# Editing a minibinder against a Methylosinus DUF7710 protein

A loop serine, next to a cluster of phenylalanines, sits at the heart of this site on the DUF7710 domain-containing protein from Methylosinus. The binder is a helical protein of 86 residues.

Target: MVDVWVFNGNSSRFPSAIFVSKDKAMQWASEKGLAGTLTKYPVDIPLYDYAIENGWFKPKSEKHCSSEFIGNFSSASQDHIHIGSEDPSC

Starting binder: SALVRFLKTLDLEDMAAQAKTIYYLLYEVGKKRGVSERVVSRHVEAIDRALKKGPEEVVKDLTPKEAKVLLGMLEEMVKAGEIPLQ

Modelled complex:
């Protein structure tokens, strides 16, 4: 399975870059002094379906099955990195 | 705490399923209220913890002042219809 890392600046609803390499994404963000979020997405698998498969989300209402909800879906359980944080290690 | 009690009134599972939108909206409200981006980033990380681990986690790394600011931001977002109540 191929995953990509998608960067969104803190003030933007749209991504500014997509990387296969997490390290390259981290290096680019560091070199440009960026603040935002790098989020991991599976390729060719809609995130809504992926989240249900992984047990991160269970639809409970008509709203949760609506086209709008599916199309706007993102999960707090996606692997992601807040860039510009003071937590460089774990 | 007042912040933890307020979070328990919100539909956190719904919010977790639109997390990137919630983070974006926190930055927008923070800018409107004159909260620095650095402080908002700490609020976003606190909300992220709460969405993943439960509402009690929101205060783990926040000062009382930061928690009060975040509470005000969340109340504004609820009033604007941007966050669902339980």
């Amino acid at each position: 399975m191929v995953d990509v890392w998608v960067f969104n600046g803190n003030s933007s609803r749209f991504p500014s870059a997509i990387f296969v390499s997490k390290d390259k994404a981290m290096q680019w963000a560091s070199e440009k002094g960026l603040a935002g979020t790098l989020t991991k997405y599976p390729v060719d698998i809609p995130l809504y379906d992926y989240a249900i498969e992984n047990g991160w989300f269970k639809p409970k209402s008509e709203k949760h099955c609506s086209s709008e909800f599916i199309g706007n879906f993102s999960s707090a359980s996606q692997d992601h990195i807040h860039i510009g944080s003071e937590d460089p290690s774990c | 705490s007042a912040l933890v009690r307020f979070l328990k009134t919100l539909d956190l599972e719904d919010m977790a399923a639109q997390a990137k939108t919630i983070y974006y909206l926190l930055y927008e409200v923070g800018k409107k209220r004159g909260v620095s981006e650095r402080v908002v980033s700490r609020h976003v990380e606190a909300i992220d913890r709460a969405l993943k681990k439960g509402p009690e986690e929101v205060v783990k790394d926040l000062t009382p002042k930061e928690a009060k600011v975040l509470l005000g931001m969340l109340e504004e977002m609820v009033k604007a219809g941007e966050i669902p109540l339980q």

Every structure and outcome here comes from a prediction model, not an assay. Each step edits the best design so far, called the parent sequence.

## Step 1: A19G

Problem: Is the A19G variant likely to gain or lose affinity?

Solution: It is predicted to lose affinity. Binder Ala19, in helix 3, rests on target Ala76 and hydrogen-bonds through its backbone to target Ser74. Gly19 cannot be placed reliably; losing the methyl group may loosen the helix.

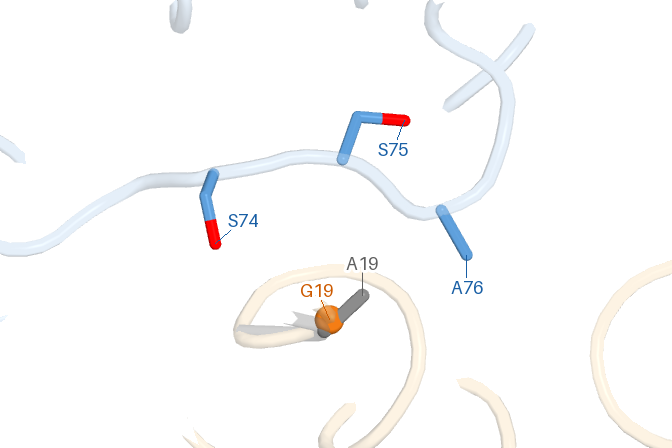
A19G near target Ser74, Ser75 and Ala76, with the old side chain gray, the new one orange and target residues blue. In every panel, a dashed line is a polar contact in that particular model; only those that persist from model to model count as bonds in the text.

## Step 2: K20L

Problem: If we make K20L, do we lose affinity?

Solution: No, predicted affinity rises greatly, and K20L enters the parent sequence. In helix 3, leucine gives up lysine's hydrogen bond to target Thr39, keeps the Ser74 contacts and adds packing against Thr37. Binder Ala19 gains a backbone bond to target Ser74. A nonpolar group is probably easier to bury here than a charge.

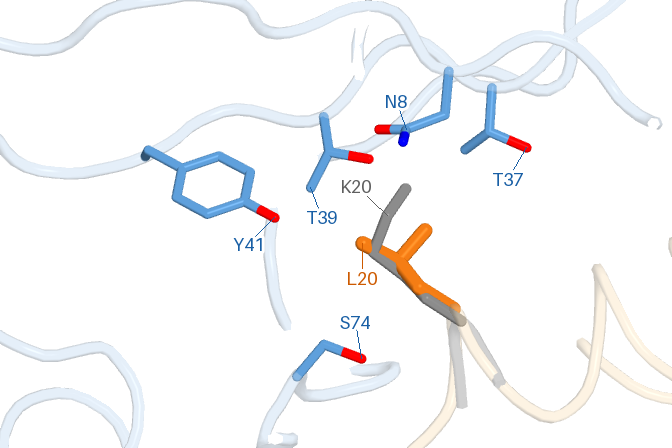
K20L with target Thr37, Thr39 and Ser74.

## Step 3: R42Q and E45D

Problem: Is the R42Q, E45D variant better, worse or tied?

Solution: Worse, by prediction. Both edits lie in helix 4, where position 42 makes no lasting contact either way. Glu45 lies against target His82, which the shorter aspartate hardly reaches, and binder Asp48 loses its hydrogen bond to that histidine. Reach may matter here.

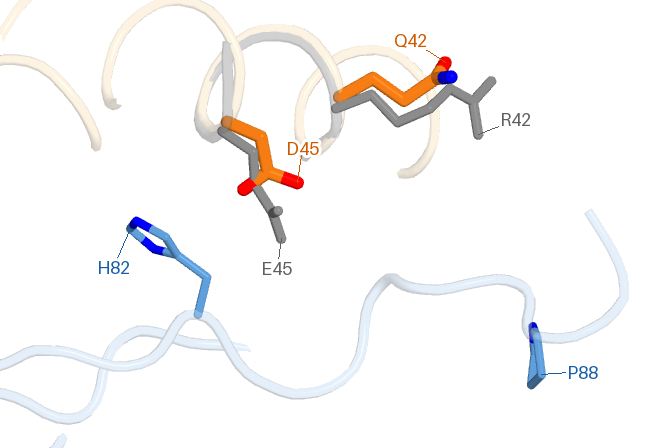
R42Q and E45D with target His82 and Pro88.

## Step 4: L20Q and Y24R

Problem: After L20Q and Y24R, is binding worse than the parent sequence's?

Solution: Yes, it is expected to be worse. Gln20 trades packing on target Thr37 for hydrogen bonds to Thr39 and Tyr41. Binder Tyr24, also in helix 3, covers target Ser11, Ser12 and Arg13; arginine loses Ser12 and brings positive charge near Arg13. Burying polar groups or charge repulsion could be responsible.

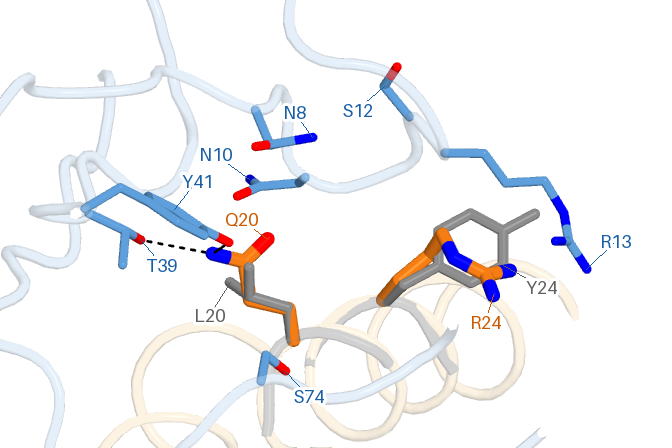
L20Q and Y24R with target Arg13, Thr39 and Tyr41.

## Step 5: A16K

Problem: Should A16K raise or lower affinity?

Solution: It lowers predicted affinity. In helix 2, lysine keeps alanine's backbone bond to target Ala76 and adds a hydrogen bond to Ser77. However, binder Glu13 loses its salt bridge to target Lys60, and binder Asp48 its bond to target His82, possibly outweighing the addition.

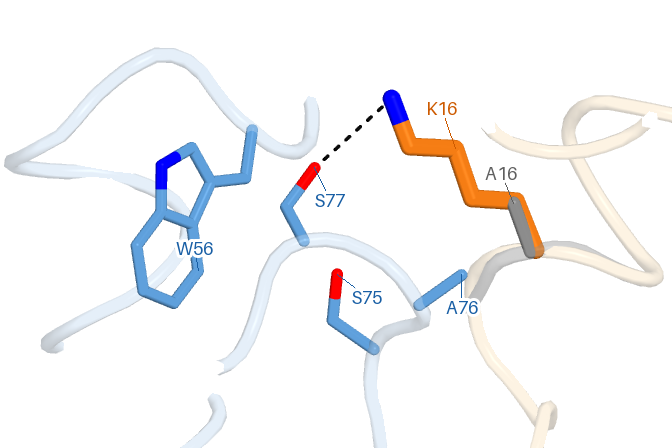
A16K with target Ala76 and Ser77.

## Step 6: Y27H and R38W

Problem: Do Y27H and R38W cost us affinity?

Solution: No, the model predicts a gain, and both join the parent sequence. In helix 3, His27 keeps tyrosine's packing on target Asn10 and adds a hydrogen bond. In helix 4, Arg38 only grazes target Glu86, whereas tryptophan's broad ring lies along Ser85 through Pro88. Either edit could supply the gain.

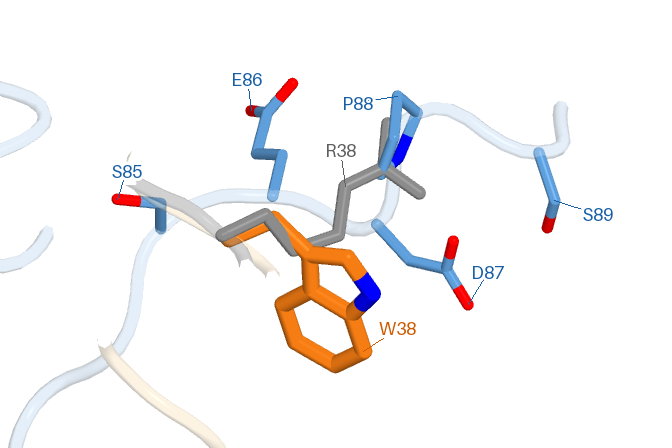
R38W with target Ser85, Glu86, Asp87 and Pro88.

## Step 7: A19G and E37A

Problem: Which tag fits A19G with E37A: better, worse or tie?

Solution: Worse, by a large predicted margin. Gly19 only brushes target Ser74 through Ala76, and neighboring binder residues also lose contacts with Ser74. In helix 4, Ala37 cannot make glutamate's hydrogen bonds to target Asn10 and Ser85. Both losses plausibly contribute.

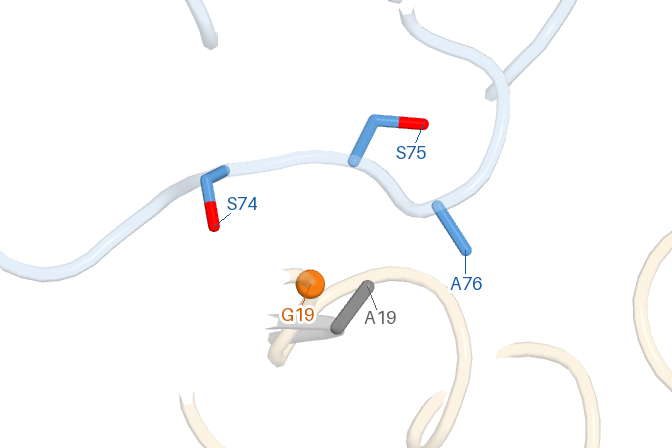
A19G with target Ser74, Ser75 and Ala76.

## Step 8: V4K and L20F

Problem: Do V4K and L20F make a worse binder than the parent sequence?

Solution: Yes, far worse in the model. Position 4, in helix 1, has no stable target contact before or after. Phe20 leaves target Thr37 for Thr39, Gln78 and His80. Binder Ala19 loses a backbone bond to target Ser74, and binder Tyr23 its hydrogen bond to target His80, suggesting that the ring crowds its neighbors.

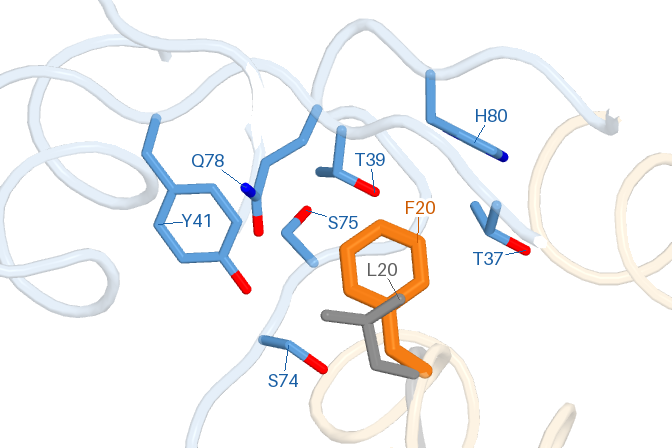
L20F with target Thr37, Thr39, Ser74, Gln78 and His80.

## Step 9: L20V and L25D

Problem: Which way is affinity likely to move with L20V and L25D?

Solution: Sharply down, by prediction. The shorter Val20 keeps target Ser74 but misses Thr37. Nearby in helix 3, Asp25 forms a salt bridge with target Arg13, which leucine scarcely meets. Valine may underfill the space, and both new residues favor helices less than leucine.

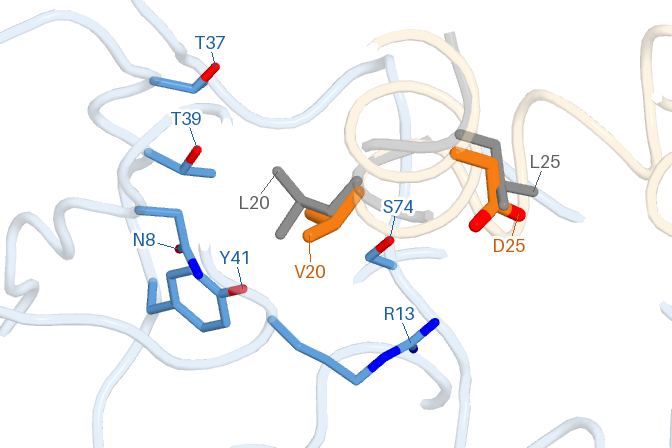
L20V and L25D with target Arg13, Thr37 and Ser74.

## Step 10: A17Y and W38Y

Problem: If we make A17Y and W38Y, does affinity fall?

Solution: Yes, computed affinity falls steeply. Binder Ala17, in helix 2, nestles against target Phe57, Phe69 and Phe73. Tyrosine keeps these contacts and hydrogen-bonds to the target's Trp56 backbone, while Tyr38 touches the same residues as tryptophan. These contacts do not explain the drop, though Tyr17 may be too bulky.

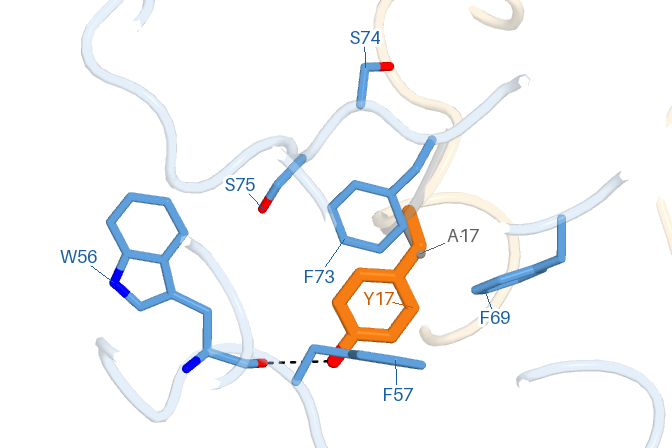
A17Y with target Trp56, Phe57, Phe69 and Phe73.

## Step 11: D14E and A17Y

Problem: Does the D14E, A17Y variant rate better, worse or tie?

Solution: Much worse, as modelled. In helix 2, Glu14 keeps aspartate's salt bridge to target Lys63 and adds a hydrogen bond to His64. Tyr17 again meets the phenylalanines. Its presence in both losing variants points toward crowding, although it is never tested alone.

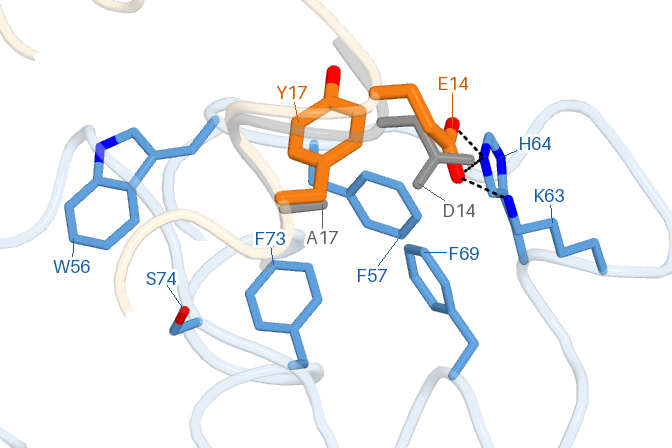
D14E and A17Y with target Phe57, Lys63, His64, Phe69 and Phe73.

## Step 12: E28A

Problem: Is binding worse after E28A than in the parent sequence?

Solution: Yes, it is predicted to be far worse. Binder Glu28, in helix 3, only skims target Ser11, and alanine makes no lasting contact. That hardly explains the drop. Binder Ala19, Leu20 and Tyr23 also lose contacts, so the helix may shift.

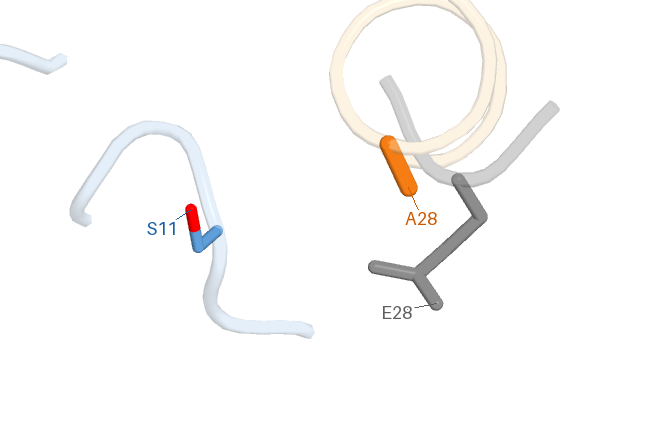
E28A with target Ser11.

## Step 13: E13R and A16R

Problem: Are E13R and A16R likely to gain or lose affinity?

Solution: A large loss is predicted. In helix 2, Arg13 replaces a salt bridge to target Lys60 with a like-charge encounter. Arg16 keeps its backbone bond to target Ala76 and adds packing there, but binder Ala19 and Tyr23 lose hydrogen bonds. Repulsion may contribute, as may a long, positive side chain at 16.

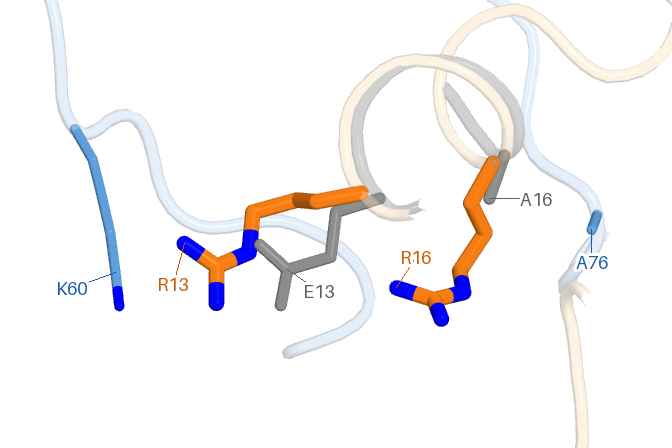
E13R and A16R with target Lys60 and Ala76.

## Step 14: Y24E

Problem: Do we give up affinity with Y24E?

Solution: Yes, expected affinity falls. Glutamate forms a salt bridge with target Arg13 but abandons tyrosine's packing on Ser11 and Ser12. Variants with either charge here lose, suggesting that the ring's coverage matters more.

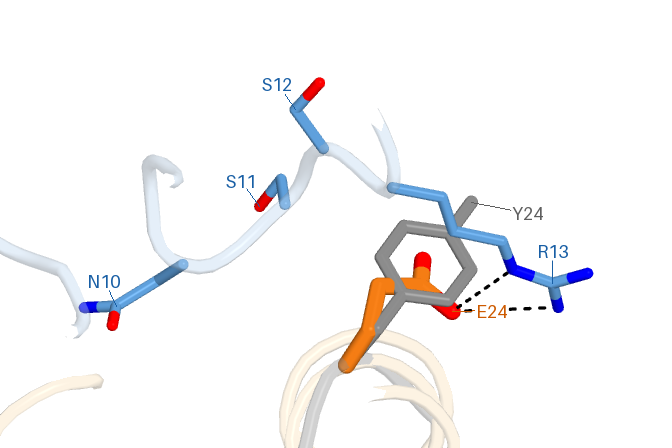
Y24E with target Ser11, Ser12 and Arg13.

## Step 15: D14W and Y23W

Problem: Better, worse or tie for D14W with Y23W?

Solution: Better, by prediction, and both enter the parent sequence. Trp14 exchanges the salt bridge to target Lys63 for packing on Phe69. In helix 3, Trp23 drops tyrosine's bond to target His80, keeps His82 and takes over Thr37 from binder Leu20. Binder Gln18 gains contacts with target Phe69 and Asn72. Broader packing probably helps, though neither edit is isolated.

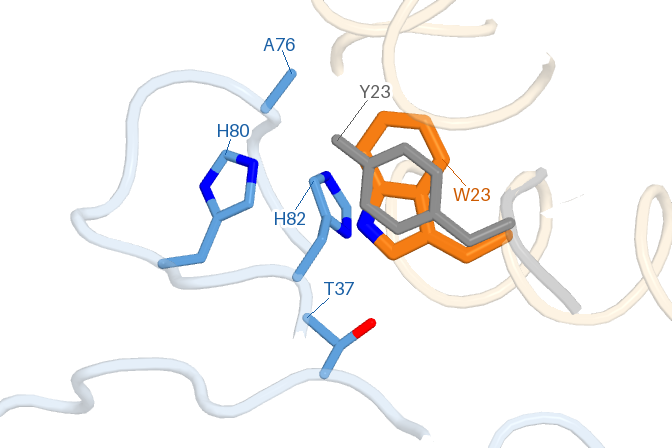
Y23W with target Thr37, His80 and His82.

## Step 16: E13K and A19S

Problem: Do E13K and A19S leave a worse binder than the parent sequence?

Solution: No, predicted binding is about the same, and neither is kept. Lys13 loses the salt bridge to target Lys60 but reaches Phe57, His64 and the Lys58 backbone. Ser19 keeps alanine's contacts and adds hydrogen bonds along target Ser74 through Ala76. Gains and losses may cancel.

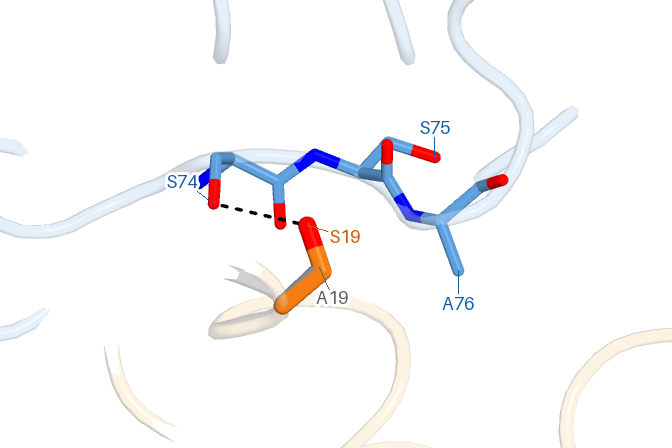
A19S with target Ser74, Ser75 and Ala76.

## What the target wants

The best design carries D14W, K20L, Y23W, Y27H and R38W, and is predicted to bind far better than the start.

Final binder: SALVRFLKTLDLEWMAAQALTIWYLLHEVGKKRGVSEWVVSRHVEAIDRALKKGPEEVVKDLTPKEAKVLLGMLEEMVKAGEIPLQ

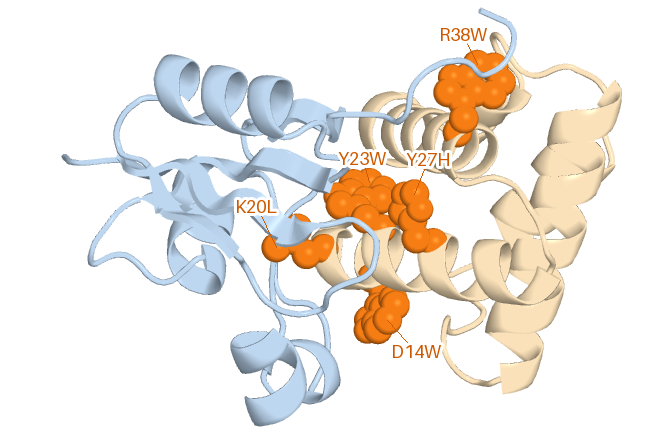
The final complex, with the target pale blue, the binder pale orange and changed side chains as orange spheres.

The predictions favor a binder whose backbone at positions 16 to 20 hydrogen-bonds to target Ser74 and Ala76. Small side chains suit this core: alanine at 16, alanine at 17 against the phenylalanines, and alanine or perhaps serine at 19. Leucine at 20 gives the clearest single gain.

Around the core, they favor broad rings: binder Trp14 on target Phe69, Trp23 on Thr37 and His82, Tyr24 on Ser11 through Arg13, and Trp38 on Asp87. The binder's polar His27 and Glu37 hold target Asn10, while its Glu45 and Asp48 meet target His82. Binder Glu28 is worth keeping despite its faint contact.

The predictions discourage glycine at 19, charge at 24 and long positive residues at 16. Tyrosine at 17 and alternatives to leucine at 20 are also suspect. An added salt bridge or hydrogen bond is no guarantee of higher predicted affinity, especially when it displaces existing packing.